Researcher: The target is a GemA/Gp16 family phage protein from Helicobacter, possibly just one domain of it. Target sequence: MKTIKANRKSLLCIIHTHPQYKTIKENNAWESWLLVRYGVESCKALCDDELREVIGIFNGHISDRDFVKREHRGEMISGSQERKIAALLALLGWGDGAYCKFVKRQIGDLKLPHTLSKSEATCVITGLQKIVGER
The binder is a nanobody, numbered sequentially along the chain. Starting sequence: QVQLQESGGGLVQAGGSLRLSCAASGSISSFDALGWYRQAPGKLRELVAAIASNGYTLYADSVKGRFTISRDNAKNTVYLQMNSLKAEDTAVYYCNAVRGGYDGGDDYWGQGTQVTVSS

Here is the predicted structure of the unmutated complex.
């Protein structure tokens, strides 16, 4: 099955116009919905793959699960992911300051690559790949 | 404060066409998403069509190929072209606009316009 390749604005449009979202928002439950499943207070802290996951949950294509704190259960970053991050940072020519600013925006915390969870590393890699491939 | 006003509803024969308009009192270029919803008596409100600020469109399966959403930023108006209308399209149609980025903080609704499709 093909992954939906939509930019971030399109993903947010799909979410915000979804009837499930409208119901959750009208009940003042959106922040709680995010906290229970992702441990965050805003979609701003979700990467594009996590936004696609929200859409999948809303459409019934992905089982709704209780994800109170996903990173607490997760494996730590793999050597392969760490090497991938290093390669992408080198390709971009980013120093520590740019990396830290990006990571804080991407996952809501300042973490060195080797301290990322596997899930956090996936979000960082996806974001870096997007920047490398865009203008 | 942005206000939304629908127009273009009415009575139409099955197989016919209508064009709904939704005029905004301010710039629609600042909204992240614009959409049309409908609600028939005794039913939940459902999404009909939406258009994102980048031009991405989505449609309910029941209207794909028959309805087209579009926008005119210069006129601050969003449109719903409804072709090949069926009795099950009978409903009150509402315009919706979303602003607030990541979490859709501002959510604006029109008053609704009745569409009635006679057989």
């Amino acid at each position: 099955m093909k992954t939906i390749k939509a930019n971030r604005k399109s993903l947010l449009c799909i979410i915000h116009t979804h009837p499930q979202y409208k119901t959750i928002k009208e009940n003042n439950a959106w922040e709680s919905w995010l906290l229970v499943r992702y441990g965050v207070e805003s979609c701003k802290a979700l990467c594009d793959d996590e936004l696609r996951e929200v859409i999948g949950i809303f459409n019934g294509h992905i089982s709704d699960r209780d994800f109170v704190k996903r990173e607490h259960r997760g494996e730590m970053i793999s050597g392969s992911q760490e090497r991938k991050i290093a390669a992408l940072l080198a390709l971009l020519g980013w120093g520590d300051g740019a990396y830290c600013k990006f990571v804080k925006r991407q996952i809501g915390d300042l973490k060195l690559p080797h301290t990322l969870s596997k899930s956090e590393a996936t979000c960082v890699i996806t974001g870096l790949q997007k920047i490398v491939g865009e203008r | 404060q942005v206000q939304l006003q629908e127009s273009g509803g009415g009575l139409v024969q099955a197989g016919g066409s209508l064009r709904l308009s939704c005029a905004a009192s301010g710039s629609i270029s600042s909204f992240d998403a614009l959409g049309w919803y409908r609600q028939a008596p005794g039913k939940l409100r459902e999404l009909v069509a939406a258009i994102a600020s980048n031009g991405y469109t989505l449609y309910a399966d029941s209207v794909k190929g028959r309805f087209t959403i579009s926008r005119d930023n210069a006129k601050n108006t969003v449109y719903l072209q409804m072709n090949s209308l069926k009795a099950e399209d009978t409903a009150v149609y509402y315009c919706n606009a979303v602003r607030g980025g990541y979490d859709g903080g501002d959510d604006y609704w029109g008053q609704g316009t009745q569409v009635t499709v006679s057989s």
Where does it sit?

Modeller: Mostly on target helices, around Leu12, Cys13, Ile14, His16, Tyr21 and Trp30, with lysines nearby and a loop at Glu41 and Ser42. The binder's CDR1 and CDR2 cover the greasy patch, and its CDR3 reaches His16, Lys22, Trp30 and Ser42. These structures and binding outcomes are all computed estimates from predicted interfaces; nobody has measured them.

Researcher: The starting design is the first template. In CDR3, Gly105 comes close to target Lys25 but does little there. Tell me whether the G105S variant gains or loses affinity for the target.

Modeller: It gains affinity, by prediction, and becomes the template. Ser105 hydrogen-bonds to His16 and packs against Tyr21, while its backbone bonds to Lys25 and Glu31. The binder also shifts, bringing Asp32 onto Leu12 and His16. A small polar side chain probably suits this spot better than none.

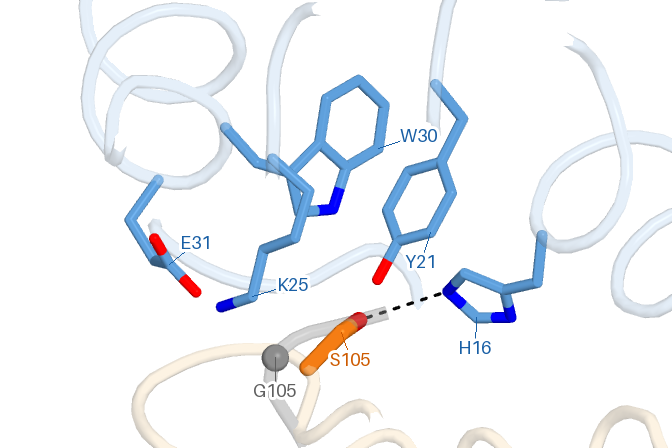
G105S, with the old side chain in gray, the new one in orange and target residues His16, Tyr21, Lys25, Trp30 and Glu31 in blue. These views use one predicted model apiece and draw its polar contacts as dashes; a bond that most other predictions lack is treated as absent in the text.

Researcher: Next, two CDR3 changes together: D103E and S105D. Residue 103 now only skirts target Glu31 and Glu41. Evaluate their effect on the affinity of the binder for the target.

Modeller: Predicted affinity increases, and both changes enter the template. Asp105 keeps the His16 bond and the backbone bonds, and adds hydrogen bonds to Trp30, Ser42 and the backbone of Cys43. Glu103 stays on the fringe. The acid at 105 looks the likelier source of the gain, but the pair was not separated.

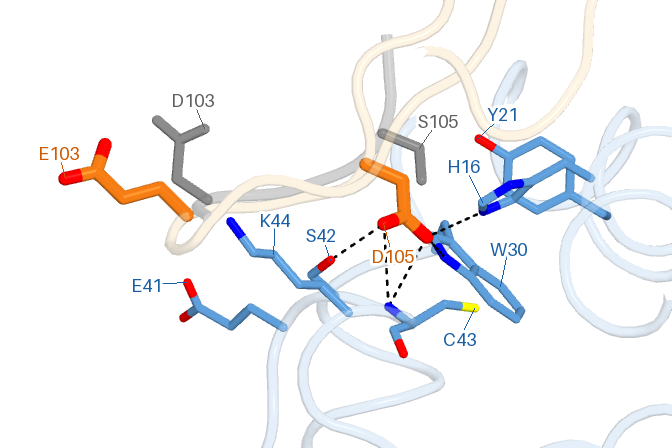
D103E and S105D, shown with target residues His16, Tyr21, Trp30, Glu41, Ser42, Cys43 and Lys44.

Researcher: Now N54S in CDR2 with D105H in CDR3. Asn54 hydrogen-bonds to target Asn7 and Ser10 and rests on Lys9. Assess whether this pair damages binding to the target.

Modeller: It does; binding suffers badly in the prediction, and the template stands. The model finds no reliable placement for either new residue. Histidine lacks aspartate's negative charge, which may matter beside His16 and Lys25, but the share owed to N54S is unknown.

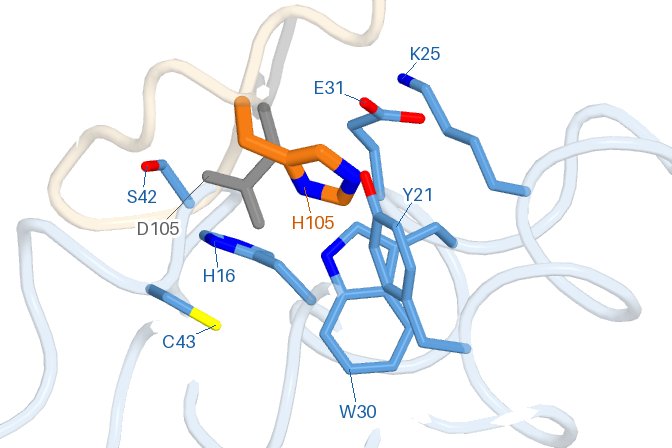
D105H, laid onto the earlier design's pose, near target residues His16, Tyr21, Lys25, Trp30, Glu31, Ser42 and Cys43.

Researcher: Then D105A with D107E, both in CDR3. Asp107 forms a salt bridge with target Lys22 and packs on Tyr21. Tell me whether this variant gains or loses affinity for the target.

Modeller: It loses a great deal of predicted affinity, so the template is unchanged. Neither residue settles into a trustworthy position. Alanine cannot make the side-chain hydrogen bonds of Asp105, a likely part of the loss. Glu107 keeps the charge but is longer, and its own effect can't be isolated here.

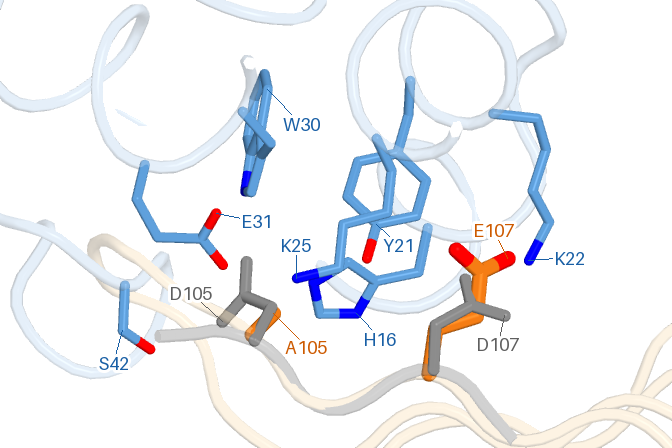
D105A and D107E, laid onto the earlier design's pose, near target residues His16, Tyr21, Lys22, Lys25, Trp30, Glu31 and Ser42.

Researcher: A single change in CDR2: Y56G. Tyr56 lies against target Ser10, Cys13 and Ile14. Evaluate its effect on the affinity of the binder for the target.

Modeller: Predicted affinity decreases sharply; the template stays. Glycine has no side chain, and the model shows no lasting contact at 56. Losing that broad aromatic surface over the greasy patch is the probable reason.

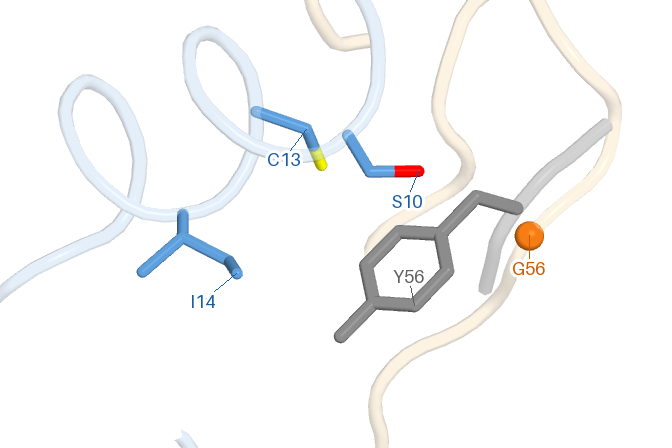
Y56G, beside target residues Ser10, Cys13 and Ile14.

Researcher: Back to 105, alone this time: D105Q. Assess whether it damages binding to the target.

Modeller: It does; binding is predicted to suffer plainly, though less than in the last few steps, and Asp105 remains. Gln105 still bonds to His16 and Ser42, and its backbone still reaches Lys25 and Glu31. It gives up the hydrogen bonds to Trp30 and to the backbone of Cys43. Glutamine is longer and uncharged, which presumably makes it a poorer match.

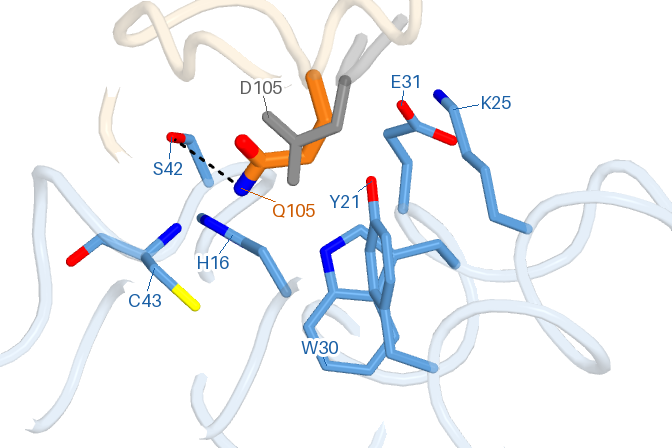
D105Q, with target residues His16, Tyr21, Lys25, Trp30, Glu31, Ser42 and Cys43.

Researcher: In CDR1, D32L. Asp32 packs against target Leu12 and His16, so a leucine might seem at home. Tell me whether the variant gains or loses affinity for the target.

Modeller: It loses affinity heavily in the prediction, and the template holds. Leu32 has no dependable modelled position. The contacts don't settle why; one possibility is that aspartate's negative charge is useful near His16.

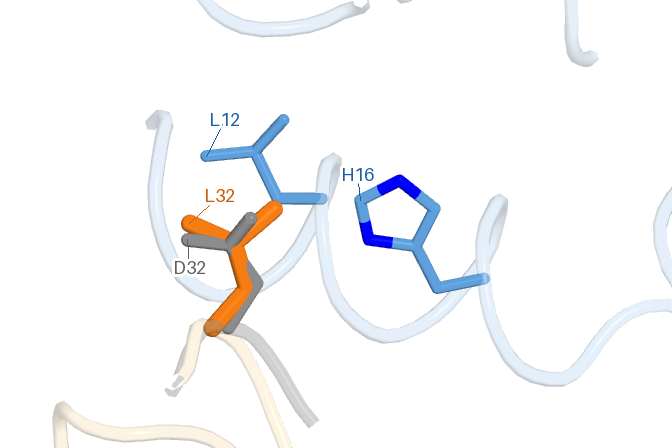
D32L, laid onto the earlier design's pose, near target residues Leu12 and His16.

Researcher: A subtle one in CDR3: V98I. Val98 touches target His16 and Tyr21. Evaluate its effect on the affinity of the binder for the target.

Modeller: Computed affinity decreases by a wide margin, and Val98 stays in the template. Yet Ile98 packs on the same two residues, and Tyr102 even gains contact with Lys44. The contacts do not explain this result.

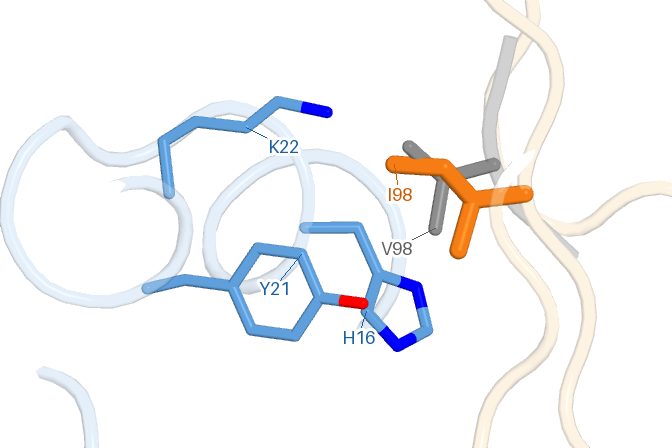
V98I, with target residues His16, Tyr21 and Lys22.

Researcher: Two loops at once: D32N in CDR1 and D105G in CDR3. Assess whether the pair damages binding to the target.

Modeller: It does; binding is predicted to suffer severely, and the template stands. Neither position is placed with any confidence. Both changes remove a negative charge, and glycine also removes the whole side chain at 105, but their shares cannot be divided.

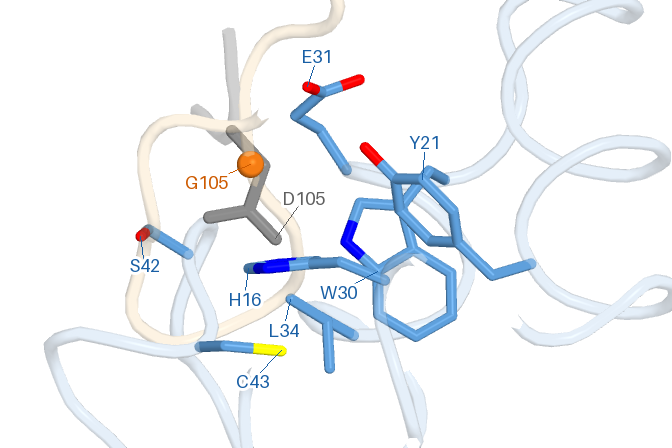
D105G, laid onto the earlier design's pose, near target residues His16, Tyr21, Trp30, Glu31, Leu34, Ser42 and Cys43.

Researcher: Y102Q with D107N, both in CDR3. Tyr102 sits loosely near target Glu41 and Lys44. Tell me whether this variant gains or loses affinity for the target.

Modeller: It loses much of its predicted affinity, leaving the template as it was. Asn107 only grazes Tyr21, Lys22 and Lys25, and the salt bridge with Lys22 is gone, as expected for an uncharged side chain. That may be the larger cost, although Y102Q changed too.

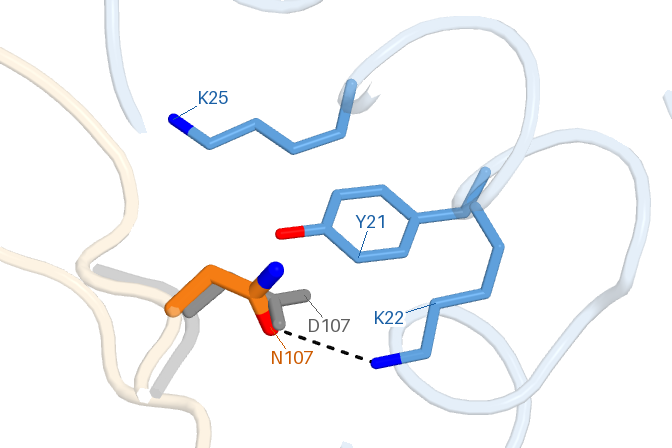
D107N, with target residues Tyr21, Lys22 and Lys25.

Researcher: I51V in CDR2 with E103D in CDR3. Ile51 is only marginally near target Cys13. Evaluate their effect on the affinity of the binder for the target.

Modeller: Predicted affinity decreases greatly, so neither is kept. The binder shifts: Asp103 now bonds to Trp30, Ser42 and the backbone of Cys43, much as it did in the starting design, while Asp32 leaves Leu12 and His16. The loss may come with that older arrangement, but which change prompts it is unclear.

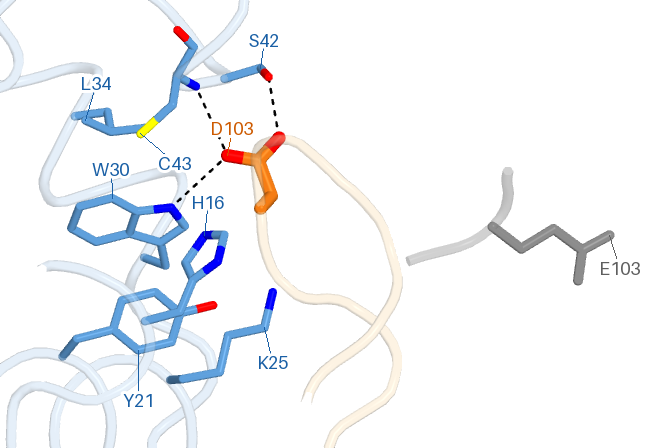
E103D, with the old binder laid onto the new pose, near target residues His16, Tyr21, Lys25, Trp30, Leu34, Ser42 and Cys43.

Researcher: G100E with D107F, again in CDR3. Gly100 lies near target Ser42 and Lys44. Assess whether this pair damages binding to the target.

Modeller: It does; binding suffers heavily in the prediction, and the template is kept. Neither new side chain finds a credible position. Phenylalanine cannot form the salt bridge to Lys22, a plausible cause, though G100E may contribute.

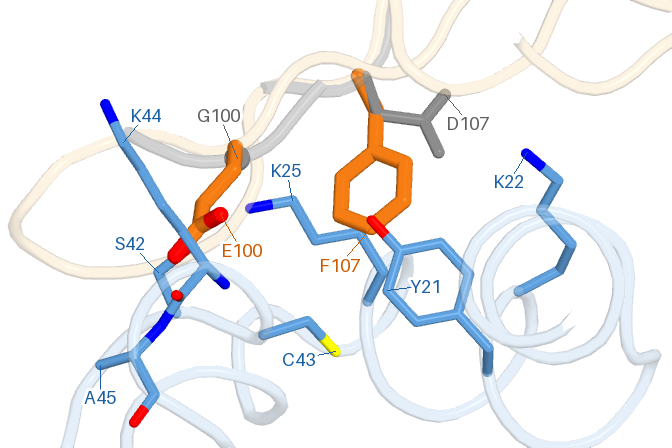
G100E and D107F, laid onto the earlier design's pose, near target residues Tyr21, Lys22, Lys25, Ser42, Cys43, Lys44 and Ala45.

Researcher: D32S in CDR1 with D105N in CDR3. Tell me whether this variant gains or loses affinity for the target.

Modeller: It loses affinity, and the predicted drop is large; both aspartates stay. The model is unsure where either replacement goes. Asn105 is about the size of aspartate but uncharged, so charge may matter there, with D32S clouding the case.

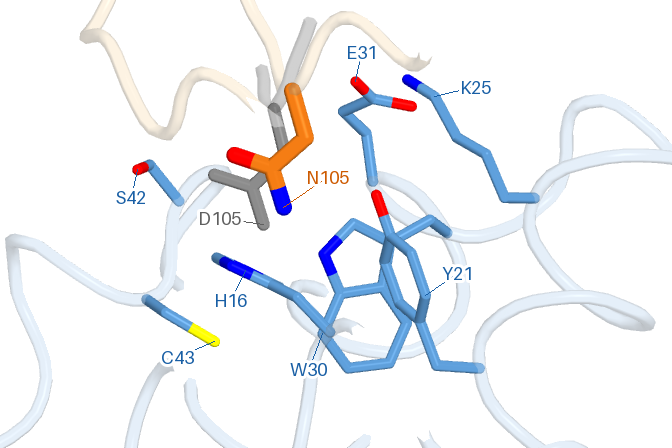
D105N, with target residues His16, Tyr21, Lys25, Trp30, Glu31, Ser42 and Cys43.

Researcher: V98L with D105E, both in CDR3. Evaluate their effect on the affinity of the binder for the target.

Modeller: Predicted affinity decreases markedly, and the template doesn't change. The binder moves, Leu98 keeps His16 but loses Tyr21, and Glu105 holds no steady contact. Glutamate has the right charge but is longer, so size may count at 105 too. V98L could equally be involved.

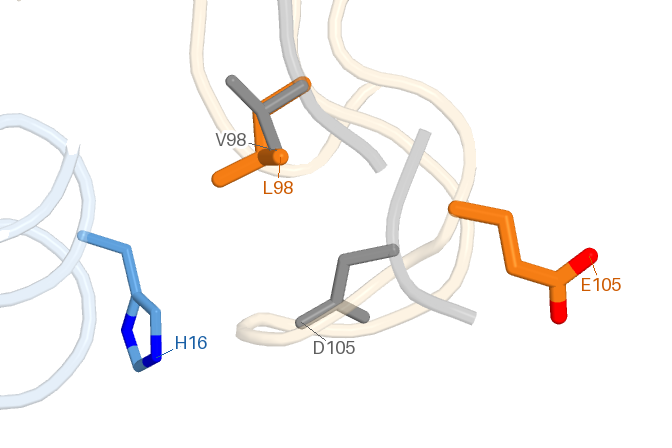
V98L and D105E, with the old binder laid onto the new pose, near target residue His16.

Researcher: G101A in CDR3. The backbone of Gly101 hydrogen-bonds to target Ser42. Assess whether the change damages binding to the target.

Modeller: It doesn't; binding is predicted to be stable. With no improvement, the template keeps Gly101. Ala101 makes the same backbone bond, which presumably depends little on so small a side chain.

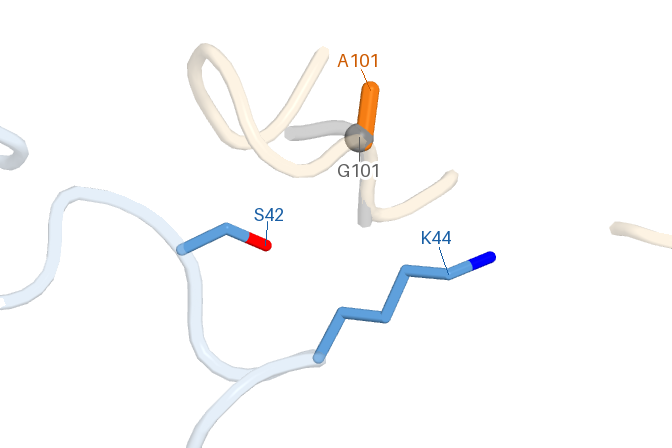
G101A, with target residues Ser42 and Lys44.

Researcher: L58E in CDR2 with V98N in CDR3. Leu58 rests on target Ile14. Tell me whether this variant gains or loses affinity for the target.

Modeller: It loses affinity by a large predicted margin, and the template stands. The binder adopts a different pose, with Glu58 at Ile55, Asn59 and His61, and Asn98 at Cys13 and Thr17. A charged side chain is a poor match for Ile14, which may help drive the move, but V98N is also in play.

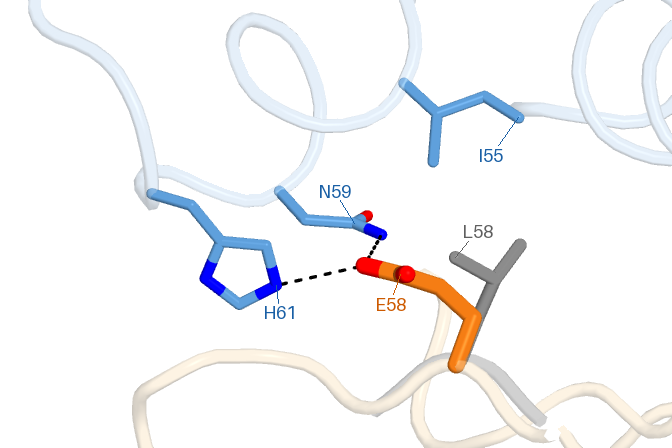
L58E, with the old binder laid onto the new pose, near target residues Ile55, Asn59 and His61.

Researcher: G100S with E103D, both in CDR3. Evaluate their effect on the affinity of the binder for the target.

Modeller: Predicted affinity increases, and both changes join the template. Ser100 packs on Lys44, where glycine barely reached, and Asp105 adds contact with Cys43. Asp103 sits near Glu41, a like charge that should not help. Ser100's added contact is a plausible source of the gain, but the two changes were never separated.

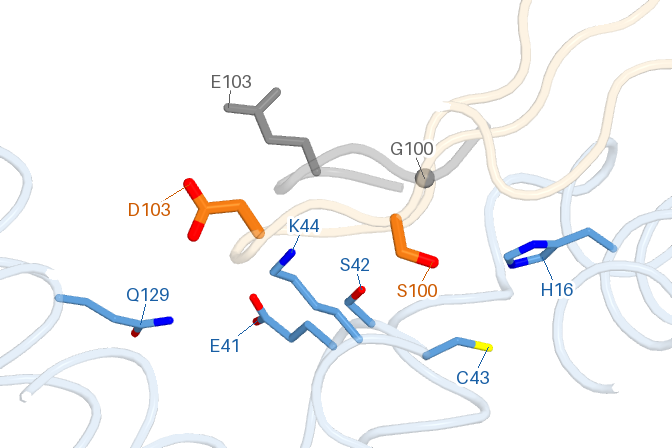
G100S and E103D, with target residues His16, Glu41, Ser42, Cys43, Lys44 and Gln129.

Researcher: S100N with Y102I, in the same loop. Tyr102 now packs on target Lys44. Assess whether the pair damages binding to the target.

Modeller: It does; binding is predicted to suffer plainly, so Ser100 and Tyr102 stay. Asn100 still touches Lys44, but Ile102 holds nothing steadily, and the backbone bond from Gly101 to Ser42 disappears. Losing the tyrosine's aromatic ring is a reasonable suspect, not a proven one.

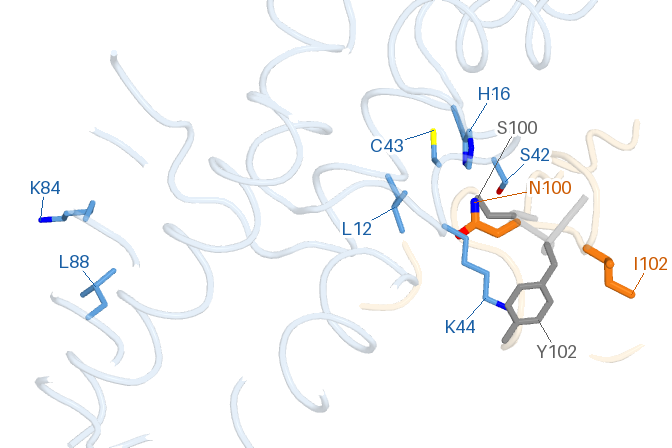
S100N and Y102I, with target residues Leu12, His16, Ser42, Cys43, Lys44, Lys84 and Leu88.

Researcher: Which design comes out best overall?

Modeller: The one carrying G100S and E103D. It is predicted to bind far better than the starting design, with moderate confidence in its interface. Since residue 103 has returned to aspartate, it differs from the start only by G100S and G105D. Final sequence: QVQLQESGGGLVQAGGSLRLSCAASGSISSFDALGWYRQAPGKLRELVAAIASNGYTLYADSVKGRFTISRDNAKNTVYLQMNSLKAEDTAVYYCNAVRSGYDGDDDYWGQGTQVTVSS

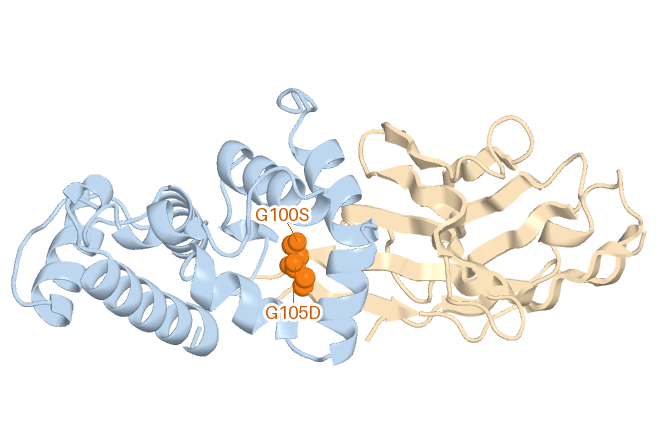
The whole final complex, target in pale blue and binder in pale orange, with the side chains that differ from the start as orange spheres.

Researcher: So what does this target want from a binder?

Modeller: The predictions favor a compact acid at 105, serving His16, Trp30, Ser42 and Cys43. Serine there beats glycine, and aspartate followed with a further gain; glutamine alone is worse, and every other replacement fails in company with a second change. They also favor aspartate at 107 for Lys22, though each test there was paired. Keep Asp32: leucine alone fails, and the polar swaps fail in pairs.

For the greasy patch, keep Tyr56 over Ser10, Cys13 and Ile14, and probably Leu58 on Ile14. Keep Val98, since even isoleucine is costly for reasons the contacts don't show. Near Lys44, Ser100 and Tyr102 look useful, but the evidence is shared with other changes. Position 101 tolerates alanine without gaining from it. Above all, avoid stripping the acids from CDR3 or trimming the aromatic at 56.